A nanobody against a Paenibacillaceae nitrate reductase

The surface that this nanobody covers on a Paenibacillaceae nitrate reductase is largely helical, with a strand and several loops alongside. Aliphatic and aromatic side chains form a hydrophobic patch there, and tyrosines offer both rings to lie against and hydroxyl groups for hydrogen bonding. All structures and binding outcomes described here come from computation, not measurement.

The target sequence is: MMNDLSVVRSLELPHGYIAAGYVRNYIWDYLHGYHTRTPLNDIDVIYYNKEELDEEVEKKLEQQLKQATGNPLWSVKNQARMHIQNGNRPYLSIQDAISYWPETATAVAITLEADNRISYVCPHGLDDMFECRVRQSPLFKDEAYYQKRVRGKQWEAIWPKLTFIGL

The starting nanobody is: EVQLVESGGGVVQPGGSLRLSCAASGFPFSDNGMSWVRQAPGKGPEWVSWIDGDGGLIFYADSVKGRFTISRDNSKNTLYLQMNSLRPEDTALYYCATDANSPRGLWSSSQGTLVTVSS

The predicted pose of the binder on its target:
Amino acid sequence: MMNDLSVVRSLELPHGYIAAGYVRNYIWDYLHGYHTRTPLNDIDVIYYNKEELDEEVEKKLEQQLKQATGNPLWSVKNQARMHIQNGNRPYLSIQDAISYWPETATAVAITLEADNRISYVCPHGLDDMFECRVRQSPLFKDEAYYQKRVRGKQWEAIWPKLTFIGL
Amino acid sequence: EVQLVESGGGVVQPGGSLRLSCAASGFPFSDNGMSWVRQAPGKGPEWVSWIDGDGGLIFYADSVKGRFTISRDNSKNTLYLQMNSLRPEDTALYYCATDANSPRGLWSSSQGTLVTVSS
Repeated sequence: MMNDLSVVRSLELPHGYIAAGYVRNYIWDYLHGYHTRTPLNDIDVIYYNKEELDEEVEKKLEQQLKQATGNPLWSVKNQARMHIQNGNRPYLSIQDAISYWPETATAVAITLEADNRISYVCPHGLDDMFECRVRQSPLFKDEAYYQKRVRGKQWEAIWPKLTFIGL
Repeated sequence: EVQLVESGGGVVQPGGSLRLSCAASGFPFSDNGMSWVRQAPGKGPEWVSWIDGDGGLIFYADSVKGRFTISRDNSKNTLYLQMNSLRPEDTALYYCATDANSPRGLWSSSQGTLVTVSS
């Protein structure tokens, strides 16, 4: 964790974070007493720069992280552009953007500060994460998508202590 | 066998401070995350804070963020909670929990330490 956060900090991204499954899975591994971290599908890096919306910048940052670490799992997304396909209002911040993610426990982001302190953003709080509850985010409106996504993930096979709300 | 012993509770006026301790034994303390949990009279358990094994990652419930500080000393197998700016709604039985070998994953059985905040 600290090594990944340090590499991301070195990019000097505007409001740069590691988020989503990276954070959620780390906590759920701890809560299950796992001494070895379960495999990740991706490492989600997010940032917020309304002055540079070109997707090619994100792809270059991804390749830079992959080359620097030898890890192919890096994903980089500027949250200031993620509303474009929907035609809705631009997101105002990292906290605003991730508040629309499908699960409350997924809507979490962490960053390494200059003083090596880790800070975080969690627009829906952390109770569901620490109580092993999978719950649709209040601002995520598509219930059918939530249900299909969660059923397809098969998280109960990895983390048997999870309980699932709204399935 | 896992043992967790809480101390440092007491009666304090609103705006006061207390420091809770949790002495841990019977498991690899530095390999495991630790939580503080509280239970107010007539209510269910409420997660307060969590700290990872090396102390690098810390989370707080919104209700205590900015007022409470979780810490650990792995050389003493001890977890701490510094509680500042205490409010009447912080009145509860406080207990620590470990992620190690817990069948429920979040909370372990312990006696706790009572914190009462009253004018």

Numbering runs sequentially along each chain and follows no antibody scheme. At the start, binder W47, W50, L57 and F59 cover a patch that includes target I27, L126 and F130. Binder D52 hydrogen bonds to target Y26, while the backbones of binder G53 and Y60 bond to target Y30 and Y120, respectively. Each step edits the incumbent, meaning the best binder so far, and is compared with it.

The first step changes G to F at position 33, where the glycine only grazes target Y30. The variant is predicted to bind far more weakly, and it has no reliable placement on the target. Glycine has no side chain, and the likely difficulty is that a phenyl ring needs more room than this site offers.

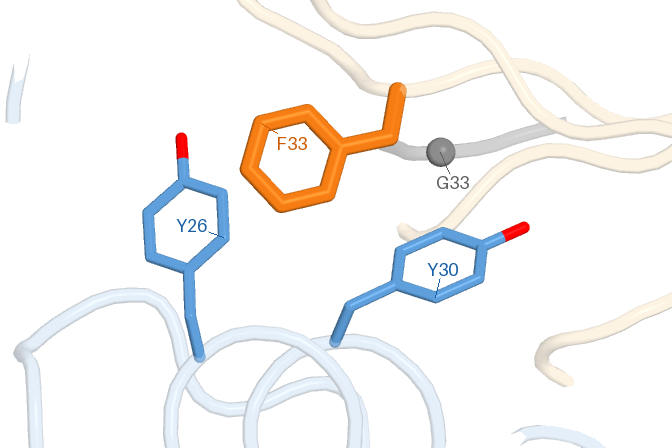
G to F at binder position 33, with the old residue in gray, the new one in orange, and target Y26 and Y30 in blue. Only one of the repeated predictions is pictured each time, with dashes for its possible hydrogen bonds; the text goes by what most predictions agree on, which may be fewer bonds.

The next edit is D to S at position 52. The aspartate hydrogen bonds to target Y26 and rests against target Y30. The calculation strongly disfavors the serine and yields no dependable complex. A carboxylate is a good acceptor for a tyrosine hydroxyl, and the shorter, neutral serine probably cannot take over that role.

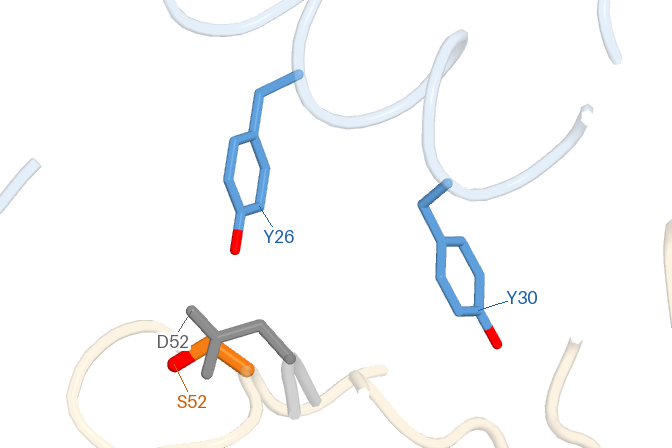
D to S at binder position 52, with target Y26 and Y30.

G to D at position 56 replaces a residue in faint contact with target I118. This variant is predicted to bind more tightly and becomes the incumbent. The aspartate lies against target M2, while binder F59 loses its contact with target I110. The gain may come from extending the interface toward the start of the target chain, using a side chain where there was none.

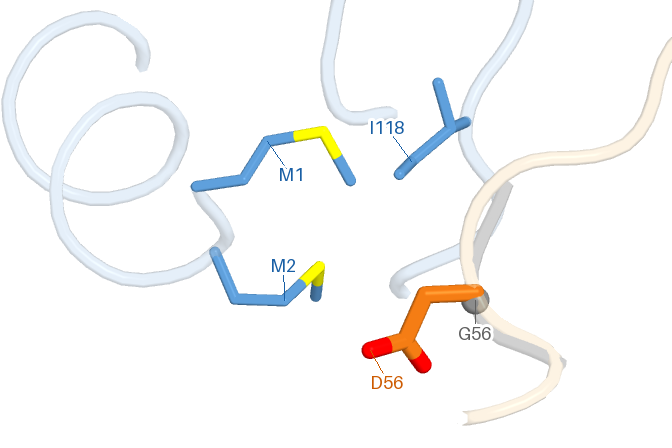
G to D at binder position 56, with target M1, M2 and I118.

The following step combines D to L at position 52, F to I at position 59 and R to E at position 104. The aspartate bonds to target Y26 and lies against it and Y30, the phenylalanine meets target I27, Y120, L126 and F130, and the arginine brushes target K161. The combination is strongly disfavored by the calculation, with no trustworthy binding geometry. Leucine cannot keep the side-chain hydrogen bond, which fits the result with serine, but any of the edits could contribute.

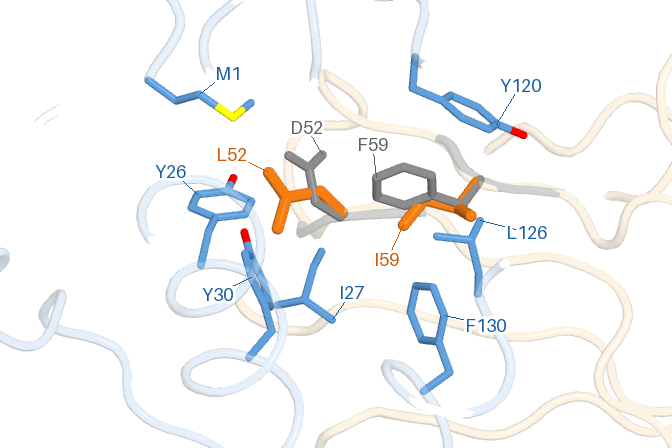
F to I at binder position 59 and D to L at position 52, overlaid on the earlier design's pose, with target M1, Y26, I27, Y30, Y120, L126 and F130.

P to L at position 103 alters a residue that just reaches target K161. Predicted binding is essentially unchanged, and the incumbent keeps its proline. Leucine makes the same marginal contact, so its greater reach seems to find nothing further to hold.

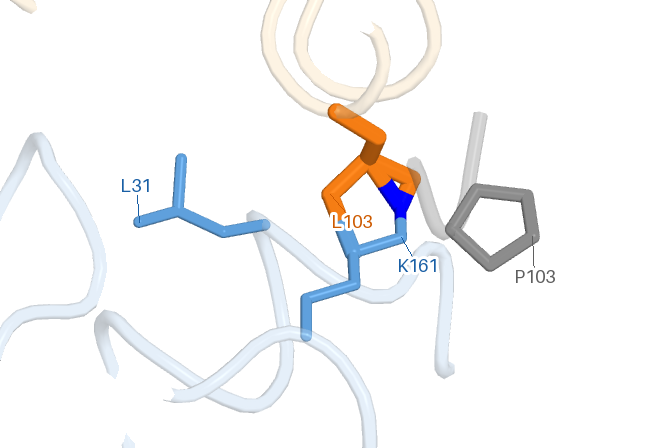
P to L at binder position 103, with the old binder overlaid on the new pose and target L31 and K161 drawn.

With G to K at position 33, the edit again falls on the glycine that skims target Y30. The lysine variant is predicted to bind much more weakly, and its position on the target is uncertain. A flexible, charged chain thus fares like the aromatic ring, which suggests that bulk is the shared problem.

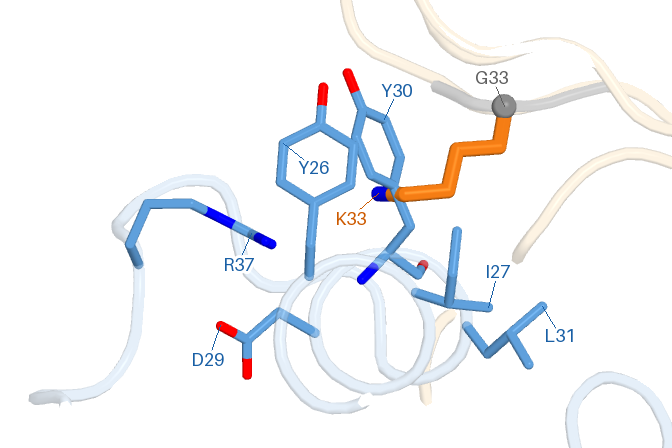
G to K at binder position 33, overlaid on the earlier design's pose, with target Y26, I27, D29, Y30, L31 and R37.

Another step joins N to Y at position 32, F to M at position 59 and W to R at position 107. The asparagine lightly touches target Y30 and H35, the phenylalanine sits among target I27, Y120, L126 and F130, and the tryptophan has no lasting contact with the target. The set is favored by the calculation, and all three edits enter the incumbent.

Binder Y32 now lies against G33 and H35 in a target loop and hydrogen bonds to that histidine. Binder M59 keeps the partners of the phenylalanine, binder L57 gains contact with target I27, and binder R107 has no consistent partner. The tyrosine is a plausible source of the gain, since it offers both a broad ring and a polar group, but no variant separates its effect from the others.

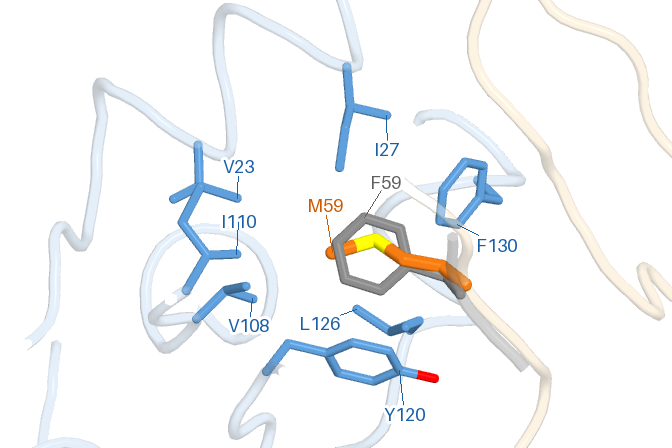
F to M at binder position 59, with target V23, I27, V108, I110, Y120, L126 and F130.

R to L at position 104 replaces an arginine in glancing contact with target P160 and K161. The calculation disfavors this edit by a wide margin. Leucine makes no persistent contact with the target, but losing so light a touch does not explain so large an effect.

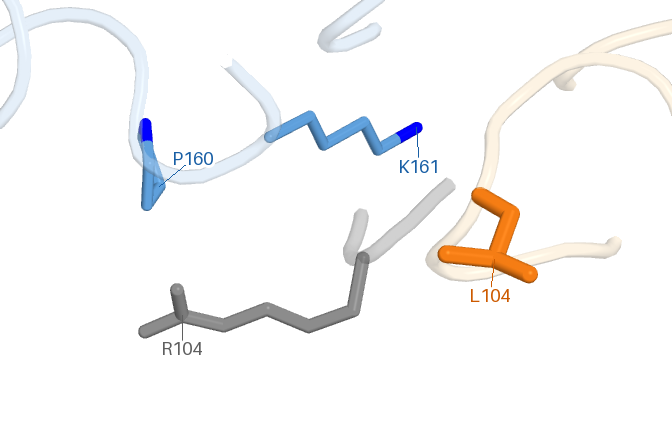
R to L at binder position 104, with target P160 and K161.

Next comes W to M at position 50, where the indole lies against target I27, Y30 and F130. The methionine variant is predicted to bind far more weakly, and no credible complex emerges. Although methionine is hydrophobic, its narrow chain probably cannot span these residues as a broad, rigid ring does.

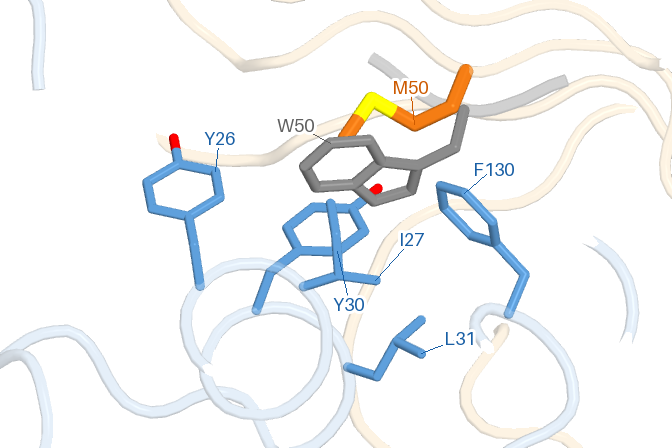
W to M at binder position 50, with target Y26, I27, Y30, L31 and F130.

D to G at position 56 restores the starting residue in place of the aspartate that rests on target M2. The reversal is heavily disfavored by the calculation and leaves the binding mode unresolved. This supports a role for the aspartate side chain. The contacts do not show why glycine, which is compatible with a bound pose in the starting design, is so costly here.

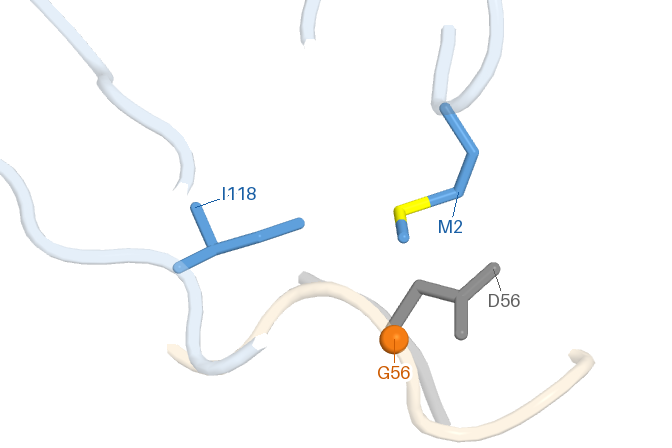
D to G at binder position 56, with target M2 and I118.

A further step makes D to T at position 31, W to H at position 50 and L to V at position 57. The aspartate contacts target H35, the tryptophan covers target I27, Y30 and F130, and the leucine meets target M1, Y26, I27 and I118. This variant is predicted to bind much more weakly and cannot be placed with confidence. Smaller residues at positions 50 and 57 may leave the hydrophobic patch poorly covered, though the loss cannot be assigned to one edit.

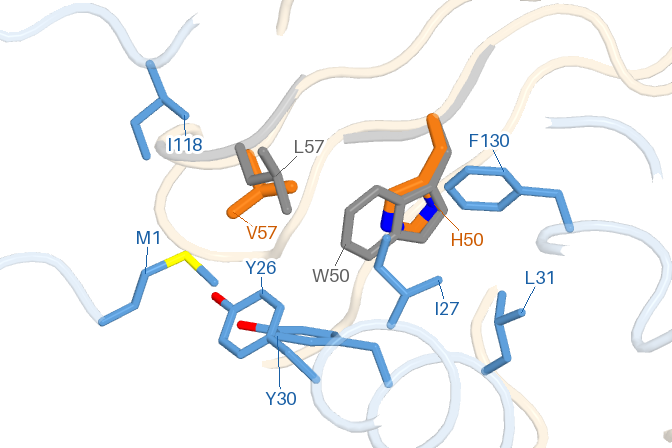
W to H at binder position 50 and L to V at position 57, overlaid on the earlier design's pose, with target M1, Y26, I27, Y30, L31, I118 and F130.

S to G at position 102 changes a residue whose backbone hydrogen bonds to target K161. The calculation favors the glycine, and this variant becomes the incumbent. The same bond persists, as it needs no side chain, so the contacts offer no direct explanation. Glycine permits a wider range of backbone angles and may let the loop make that bond with less strain.

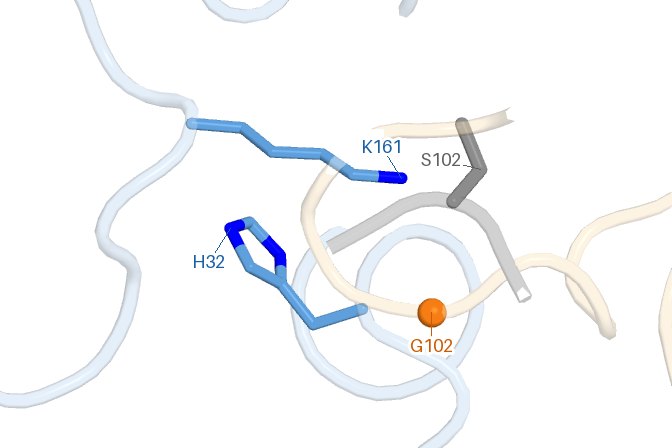
S to G at binder position 102, with target H32 and K161.

M to I at position 59 exchanges the side chain lying among target I27, Y120, L126 and F130. With isoleucine, the nanobody is predicted to bind far more weakly, and it has no well-defined pose. Both phenylalanine and methionine are accommodated here, whereas both variants containing isoleucine fare poorly. Shape is the likely distinction, because isoleucine branches next to the backbone and does not reach as far.

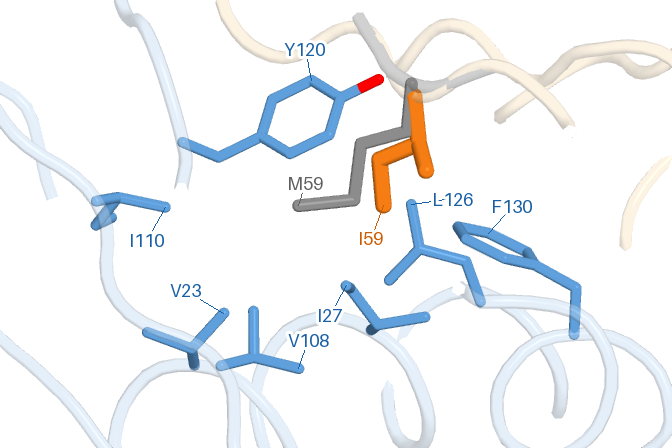
M to I at binder position 59, overlaid on the earlier design's pose, with target V23, I27, V108, I110, Y120, L126 and F130.

G to Y at position 33 replaces the glycine at the edge of target Y30. The edit is strongly disfavored by the calculation. The tyrosine lies against target Y26 and Y30 and hydrogen bonds to Y26, but the nanobody shifts on the target. In the new pose, binder S35 bonds to target Y30, binder W50 meets target Y26, and binder D56 forms a backbone-to-backbone hydrogen bond with target I118.

Meanwhile, binder D52 loses its bond to target Y26, and binder Y32 loses its bond to target H35 and its contact with target G33. Taken with phenylalanine and lysine, this suggests that a large residue at binder position 33 forces the interface out of its preferred arrangement, at a cost that new contacts do not repay.

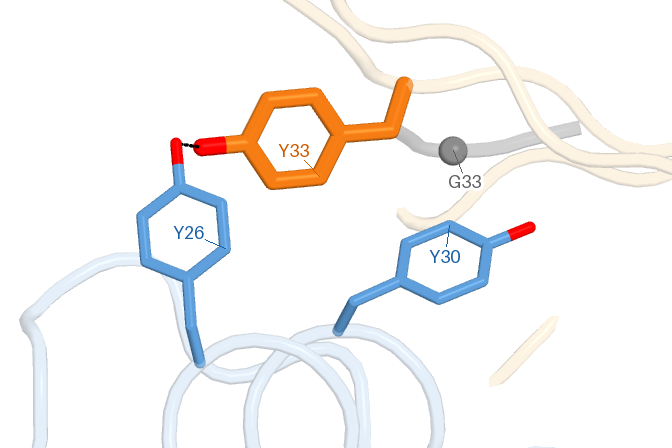
G to Y at binder position 33, with target Y26 and Y30.

D to E at position 99 lengthens a side chain that rests against target Y30 and L31. The glutamate variant is predicted to bind much more weakly, with no reliable bound structure. Since the charge is the same, the extra methylene probably crowds the site or displaces the carboxylate.

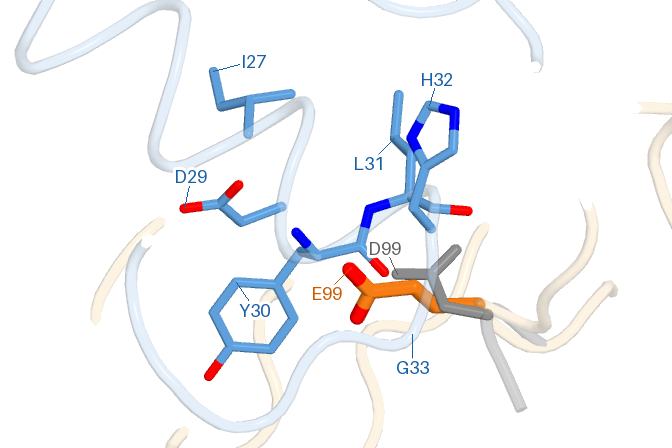
D to E at binder position 99, overlaid on the earlier design's pose, with target I27, D29, Y30, L31, H32 and G33.

The best design of the series carries N to Y at position 32, G to D at position 56, F to M at position 59, S to G at position 102 and W to R at position 107. It is predicted to bind far more tightly than the start, and its interface is modelled with confidence.

Its sequence is: EVQLVESGGGVVQPGGSLRLSCAASGFPFSDYGMSWVRQAPGKGPEWVSWIDGDGDLIMYADSVKGRFTISRDNSKNTLYLQMNSLRPEDTALYYCATDANGPRGLRSSSQGTLVTVSS

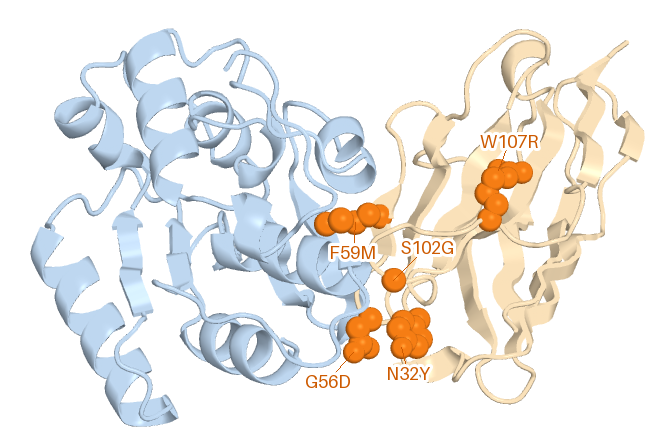
The whole final complex, with the target in pale blue, the binder in pale orange and the side chains that differ from the start as orange spheres.

On this target, the predictions favor hydrophobic side chains of suitable shape over I27, L126 and F130. The binder supplies a broad ring with W50 and a long, unbranched chain with M59, flanked by W47 and L57, neither of which is varied alone. Around target Y26 and Y30, the preferred binder residues are D52 as a hydrogen-bond acceptor, the short D99, and G33, which leaves room. Toward the rim, the predictions favor binder D56 against target M2, and binder G102 and R104 near target K161. Binder Y32 beside target H35 also belongs to the preferred design, though its support comes from a combined step.

The predictions argue against large residues at binder position 33, a smaller side chain at 50, loss of the aspartate at 52 or 56, and leucine at 104. Even the seemingly conservative isoleucine at 59 and glutamate at 99 are strongly disfavored, so this surface appears to ask for matching length and shape as well as matching polarity.